Client: Which surface of the target, a PEGA domain-containing protein from Clostridium, does this 84-residue minibinder cover?

The target sequence: MGEILITRDYHELYSSQEFKIIIDGKEVNNIKNNKRKVISLSVGQHEMYIQVMGTKSPTKIVNIEPKKTLRLSCGSNLKGFKYIFHWLFAFSKNNIYLEETI

The starting binder: ESFRESLRLVLRMAIRIMERAIRRNAGNPRKLRRARRALRRLRRLLRRIEALMRAGGTNEEFNEVFIELHEIRAENPDFFRLDQ

Predicted complex (target, then binder):
């Protein structure tokens, strides 16, 4: 067994909504704005994404190692005019990120 | 600058883009109809977000404005391109 430590970064968008944490096609947990969760998973490869109100993050492939904690962060990348402008015009369909952190 | 103010400013820019699209597509009735519909929706969203800002609207209400802006972008990808 290994672990994921996932942090949801603060953002006003969706702030009253929980992010659903989907692993291998199943909702296994949820996370509130500006909170952290530890999720235990079997060793090996898993597919993971975040879902909220009809939008989702890109699906991330995570590799779980025994006795190790994989650190992830999630949130909205729409943090100001520049990001919303680029989202509108750069054809990105994803406003939710799910990224590995150090 | 707050997320709400940033969203309002982007809406104003999107309106200008649609006004330009209408002028540039005067000879294309299909694109013109699409651009005019998008412009009406964007103007309604701008009025909505300004009213929400004055009244102290909830995050959910602002999220609904963002969701419709996302829908308008998805329906009109050709008008929301930086390389055009």
């Amino acid at each position: 067994m290994g672990e994921i430590l996932i942090t949801r970064d603060y953002h006003e968008l969706y702030s009253s909504q929980e992010f659903k944490i989907i692993i291998d096609g199943k909702e296994v947990n949820n996370i509130k704005n500006n909170k952290r969760k530890v999720i235990s998973l079997s060793v090996g490869q898993h597919e993971m994404y975040i879902q909220v109100m009809g939008t989702k993050s890109p699906t991330k492939i995570v590799n779980i190692e025994p006795k190790k904690t994989l650190r992830l962060s999630c949130g909205s990348n729409l943090k100001g005019f520049k990001y919303i402008f680029h989202w509108l015009f750069a054809f990105s369909k994803n406003n939710i990120y799910l990224e590995e952190t150090i | 600058e707050s997320f709400r103010e940033s969203l309002r400013l982007v809406l104003r820019m999107a309106i200008r883009i649609m006004e330009r699209a209408i002028r540039r597509n005067a000879g294309n009735p299909r694109k013109l109809r699409r651009a005019r519909r998008a412009l009406r929706r964007l103007r309604r969203l701008l009025r909505r977000i300004e009213a929400l800002m004055r009244a102290g609207g909830t995050n959910e209400e602002f999220n609904e404005v963002f969701i419709e802006l996302h829908e308008i972008r998805a329906e009109n990808p050709d008008f929301f391109r930086l390389d055009q």

Consultant: It covers a helical stretch rich in greasy side chains, including the target's F81, F85, W87, L88 and F89, along with a more polar loop around the target's E12 to S16. The binder's first and third helices make most of the contact. All structures and binding outcomes here are computed predictions, and none is a measurement.

Client: With the starting binder as the baseline, does I17P+N63F hurt binding?

Consultant: Yes, it is predicted to hurt, and the variant has no reliable pose. In the baseline, I17 in the first helix touches the target's F89, while N63 in the third hydrogen-bonds to the backbone of the target's Y14. Proline tends to break helices and phenylalanine cannot make that bond, so either could be responsible.

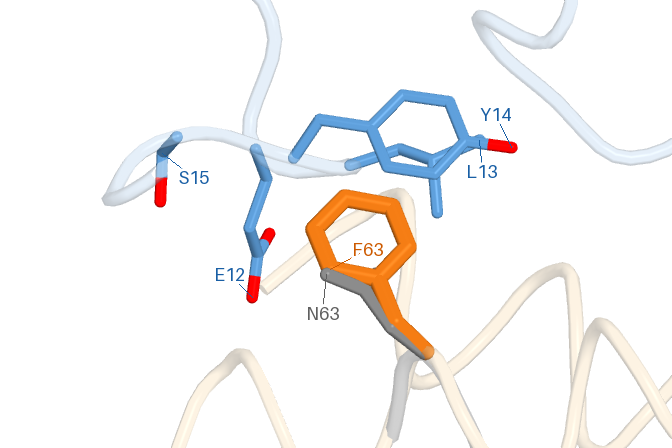
N63F, laid onto the baseline's pose near the target's L13 and Y14, with the old side chain gray, the new one orange and target residues blue. In every panel, a dashed line is a polar contact in that particular model; the description keeps to bonds found in a majority of the models.

Client: Is S6M likely to make the binder stickier?

Consultant: No, likely less sticky, with no dependable placement in the model. S6, in the first helix, nestles against the target's G80 and F81 and hydrogen-bonds to the F81 backbone. Methionine is longer and lacks the hydroxyl, so it probably fits poorly so close to the target's main chain.

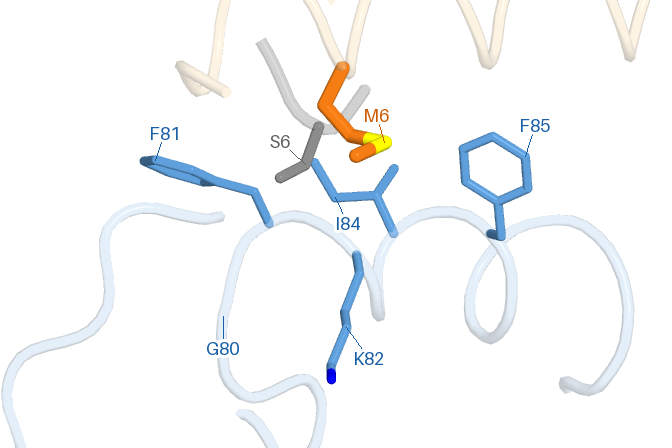
S6M beside the target's G80, F81 and I84.

Client: Does S6K+N63L tend to improve binding or spoil it?

Consultant: In the prediction it tends to spoil it, and the pose is uncertain. Both original residues hydrogen-bond to the target's backbone, at F81 and Y14 respectively. Lysine may be too long for the first site, and leucine has no polar group for the second, though their effects cannot be separated.

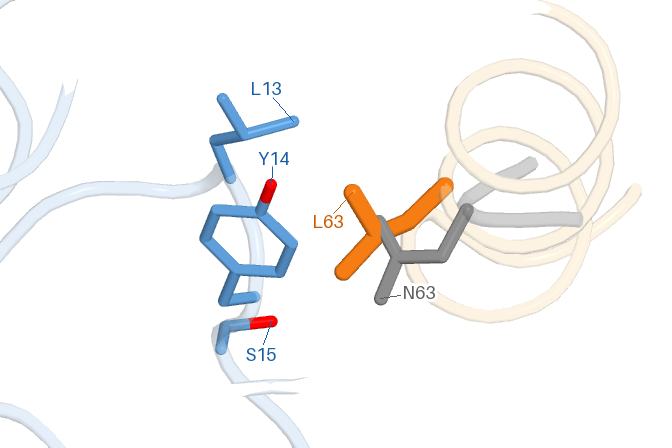
N63L next to the target's L13, Y14 and S15.

Client: Claim: the F66S variant and the baseline bind about equally. True or false?

Consultant: False; the variant is predicted to bind worse and finds no convincing pose. F66, in the third helix, lies against the target's L13, L78 and W87, bridging the loop and the helical patch. Serine would presumably leave that hydrophobic space unfilled.

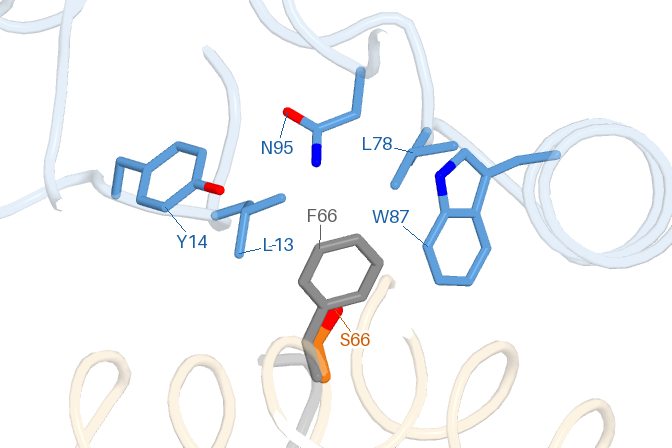
F66S, laid onto the baseline's pose, among the target's L13, L78 and W87.

Client: What happens to affinity when M13A is introduced?

Consultant: Predicted affinity rises, and this variant becomes the baseline. The binder's M13, in the first helix, touches the target's F81 and F85, whereas alanine touches only F85. The binder's E1 also gains a hydrogen bond to the F81 backbone. The smaller, helix-friendly residue may let this helix settle more comfortably against the aromatic rings.

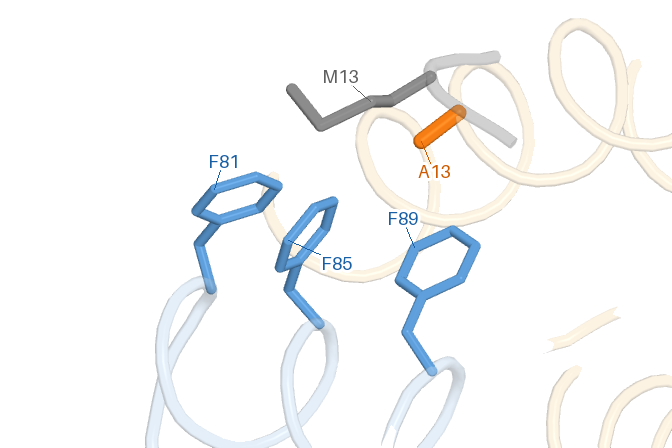
M13A facing the target's F81, F85 and F89.

Client: Does S6K+E71Q+R73G hurt binding?

Consultant: Yes, the predicted damage is large, and no trustworthy pose emerges. R73, in the third helix, rests on the target's W87 and L88 and hydrogen-bonds to their backbone. Glycine removes that side chain and may loosen the helix. The variant also gives up the serine beside the target's F81, so the blame is unresolved, although E71, which only grazes the target's M53, seems the least likely cause.

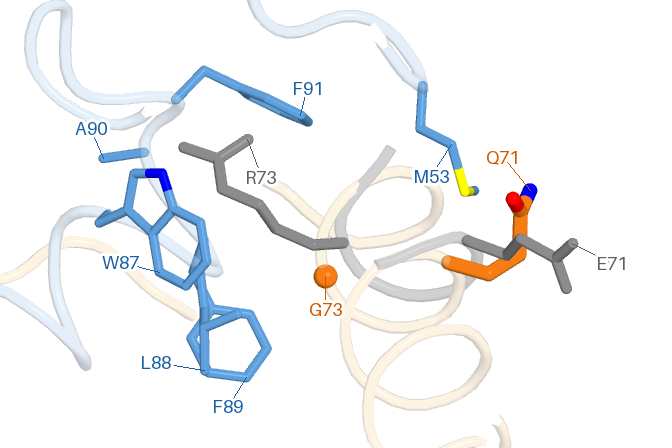
R73G and E71Q with the target's M53, W87 and L88.

Client: Is P77R+L82F likely to make the binder stickier?

Consultant: Yes, likely stickier by prediction, and both substitutions join the baseline. P77, late in the third helix, has no lasting target contact, while arginine reaches the target's F91. In the binder's following loop, F82 still touches the target's F89 but loses the leucine's contact with A90 and its backbone hydrogen bond to F89. The new arginine contact is a plausible source of the gain, but neither change is tested alone.

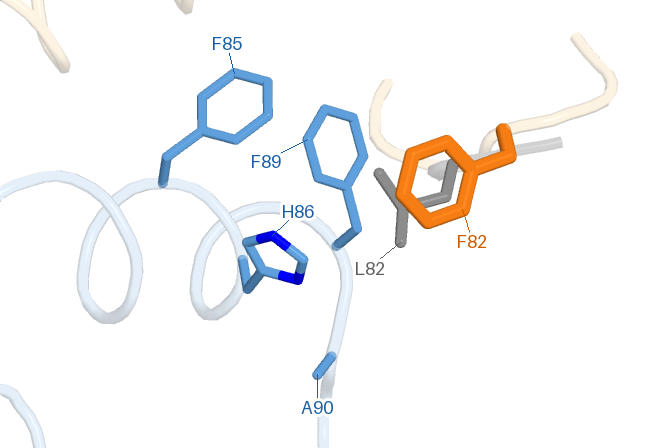
L82F near the target's F85, F89 and A90.

Client: Does F3N+S6Y tend to improve binding or spoil it?

Consultant: It tends to spoil predicted binding badly. In the first helix, F3 leans on the target's E12 and L13, while asparagine instead touches I84 and hydrogen-bonds to the G80 backbone. Y6 still meets the target's G80 and F81 but loses the serine's hydrogen bond. The binder's E1 and A13 lose contacts too, suggesting a displaced helix, for which a new salt bridge from R4 to the target's E12 does not compensate.

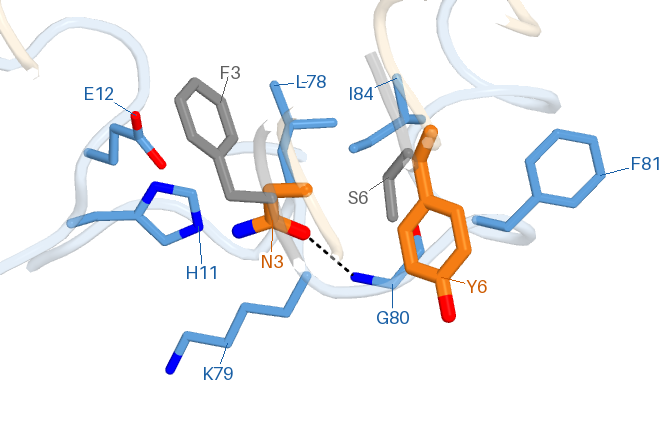
F3N and S6Y with the target's E12, G80, F81 and I84.

Client: Claim: the R73I+F80M+F82M variant and the baseline bind about equally. True or false?

Consultant: False; predicted binding is far worse, without a credible pose. Isoleucine cannot reproduce R73's hydrogen bonds to the backbone of the target's W87 and L88. The binder's F80 and F82, which touch the target's L88 and F89 respectively, also trade rigid rings for flexible chains. Any of these changes could contribute.

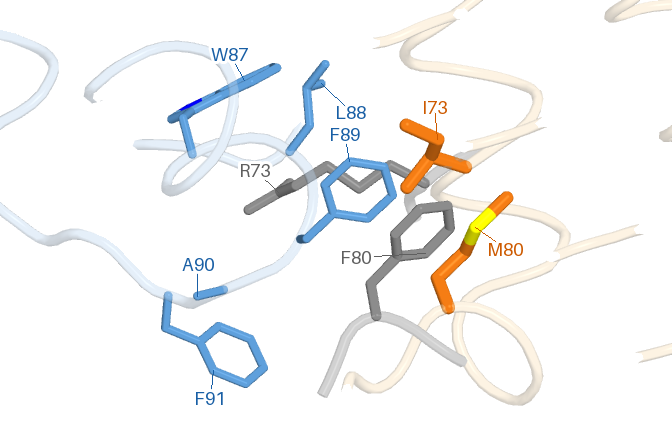
R73I and F80M around the target's W87, L88 and F91.

Client: What happens to affinity with I67V?

Consultant: Modelled affinity falls. I67, in the third helix, spans the target's Y14, Q17 and M53, but valine, one carbon smaller, reaches only M53. The lost reach seems to outweigh new contacts from the binder's F3 and N59 to the target's I84 and E12.

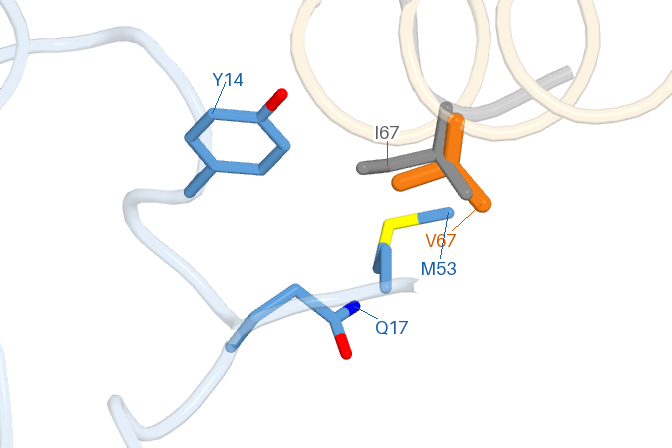
I67V beside the target's Y14, Q17 and M53.

Client: Does H70M hurt binding?

Consultant: Yes, it hurts predicted binding severely. H70, in the third helix, sits among the target's Y14, M53 and W87, hydrogen-bonding to Y14 and the M53 backbone. Methionine keeps only the W87 contact, and the binder's N63 also loses its hydrogen bonds to the target's S16 and Q17. This site appears to need polar ring atoms as well as bulk.

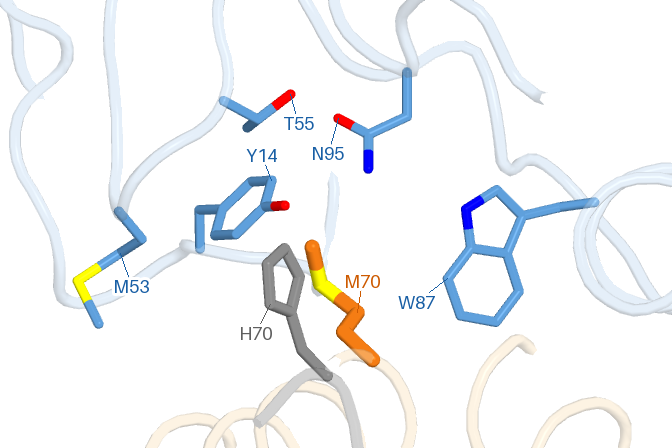
H70M among the target's Y14, M53 and W87.

Client: Is F82R likely to make the binder stickier?

Consultant: Yes, it is predicted to be much stickier, and it becomes the baseline. Both side chains at this binder loop position touch the target's F89, and the binder's E1 and N63 actually lose hydrogen bonds, so the contacts do not explain the gain. Arginine can lie against an aromatic ring while tolerating water, which might suit this spot.

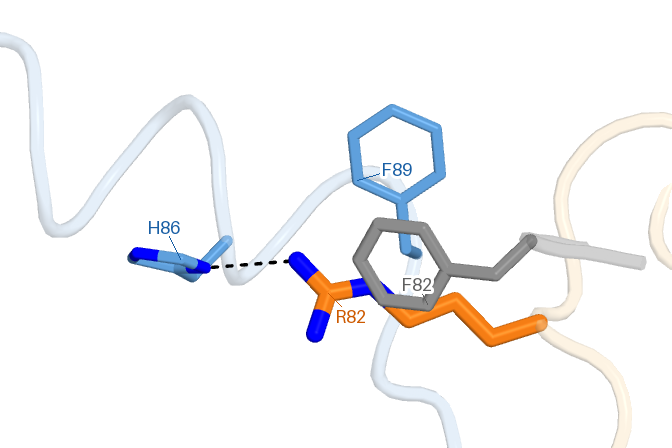
F82R next to the target's H86 and F89.

Client: Does N63T+F66L+R73M tend to improve binding or spoil it?

Consultant: It tends to spoil it heavily in the prediction, leaving the pose unsettled. The binder's N63 hydrogen-bonds to the target's Q17 and the Y14 backbone, F66 fits against L13, Y14 and W87, and R73 bonds to the backbone of W87, L88 and A90. Threonine may lack the reach, leucine the broad ring and methionine the hydrogen-bond donors, but no single cause is isolated.

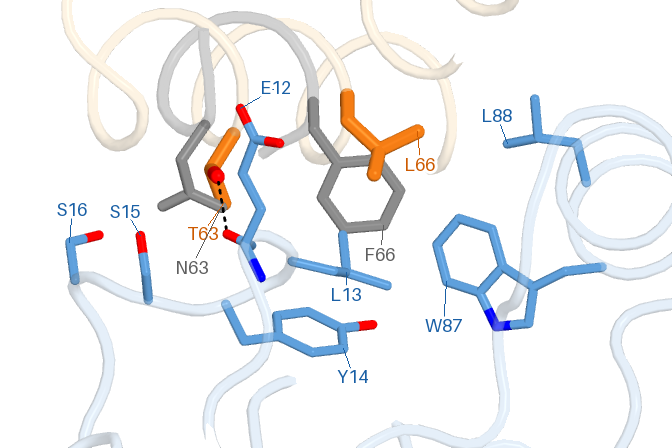
N63T and F66L with the target's L13, Y14 and W87.

Client: Claim: the N59V variant and the baseline bind about equally. True or false?

Consultant: False; the variant is expected to bind far worse. N59, early in the third helix, only brushes the target's Y10 and E12, and valine settles against E12. Farther away, the binder's R73 and R77 lose contact with the target's F91, and R73 loses its bond to the A90 backbone, although other contacts form. The local change hardly explains so large a drop; perhaps valine, a poor helix former, shifts the helix.

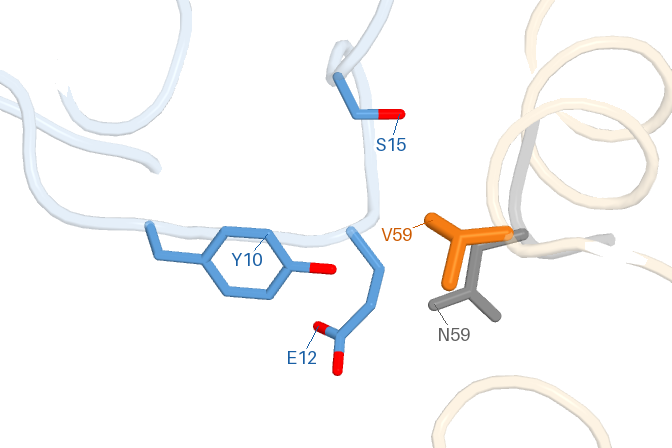
N59V near the target's Y10, E12 and S15.

Client: What happens to affinity when I67V goes into the present baseline, which has R82?

Consultant: Computed affinity falls here too. Valine again keeps the target's M53 but loses Y14 and Q17. This time the binder's H70 also loses its hydrogen bonds to Y14 and the M53 backbone, and N63 exchanges the target's Q17 for S16. Isoleucine may therefore help hold its neighbours in place.

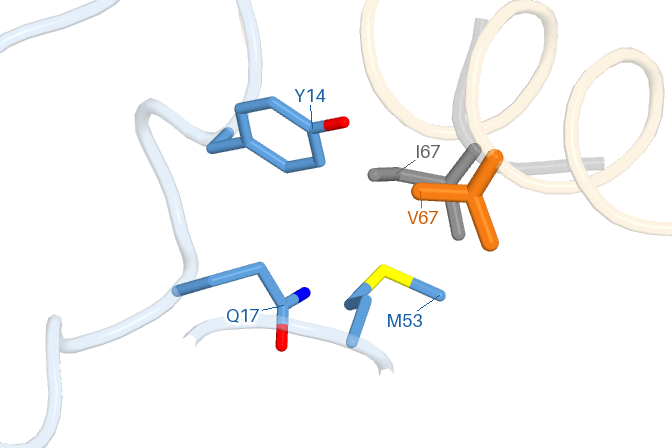
I67V with the target's Y14, Q17 and M53.

Client: Does E60R+F66M+L69F hurt binding?

Consultant: Yes, predicted binding suffers greatly, and the model cannot place the variant with confidence. In the third helix, F66 and L69 both press on the target's W87, so removing one ring and adding another may upset the fit. The charge reversal at E60, which scarcely meets the target's S16, could also matter.

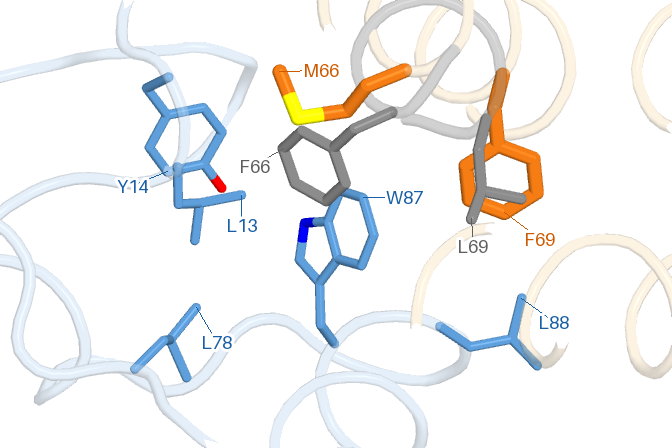
F66M and L69F around the target's L13, Y14 and W87.

Client: Is S6D+N63D+R81K likely to make the binder stickier?

Consultant: Yes, likely stickier in the model, and all three are kept. D6 preserves the serine's contacts, including the hydrogen bond to the target's F81 backbone, and the binder's loop residue K81 touches the target's F91 as arginine does. D63 gives up the target's Q17 but hydrogen-bonds to S16 and to the backbone of Y14, S15 and S16. A carboxylate suits a loop offering backbone NH groups, making D63 the likeliest contributor, though no variant isolates it.

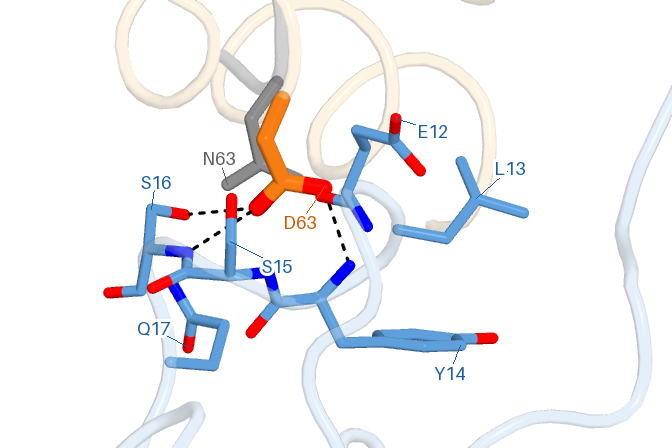
N63D against the target's loop, including Y14, S15 and S16.

Client: Which design is best overall?

Consultant: This last variant, which is predicted to bind far better than the start, with a confidently modelled interface. It carries S6D+M13A+N63D+P77R+R81K+L82R.

Its sequence is: ESFREDLRLVLRAAIRIMERAIRRNAGNPRKLRRARRALRRLRRLLRRIEALMRAGGTNEEFDEVFIELHEIRAENRDFFKRDQ

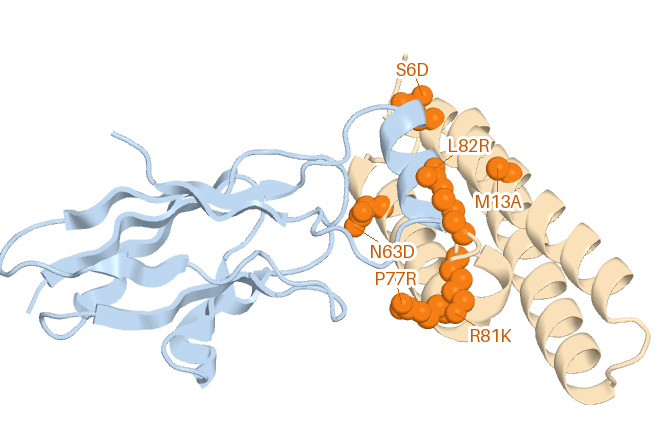
The whole final complex, with the target pale blue, the binder pale orange and side chains that differ from the start as orange spheres.

Client: So what does this target want from a binder?

Consultant: The predictions favor a hydrophobic centre flanked by hydrogen bonds to the target's backbone. On the binder's third helix, that means aromatic F66 against the target's L13, Y14 and W87, I67 reaching Y14, Q17 and M53, and H70 supplying both a ring and hydrogen bonds. Along the first helix, V10 covers the target's greasy patch, and alanine is preferred to methionine at binder position 13.

At binder positions 6 and 63, the predictions favor short polar side chains, with aspartate in the best design. They also favor arginine at 73 for the backbone around the target's L88, and at 82 beside the target's F89. R77 against the target's F91 fits too, although the evidence for the aspartates, R73 and R77 comes from combined substitutions.

The predictions disfavor long or bulky residues at binder position 6, greasy ones at 59, 63, 70 and 73, and smaller ones at 66 and 67.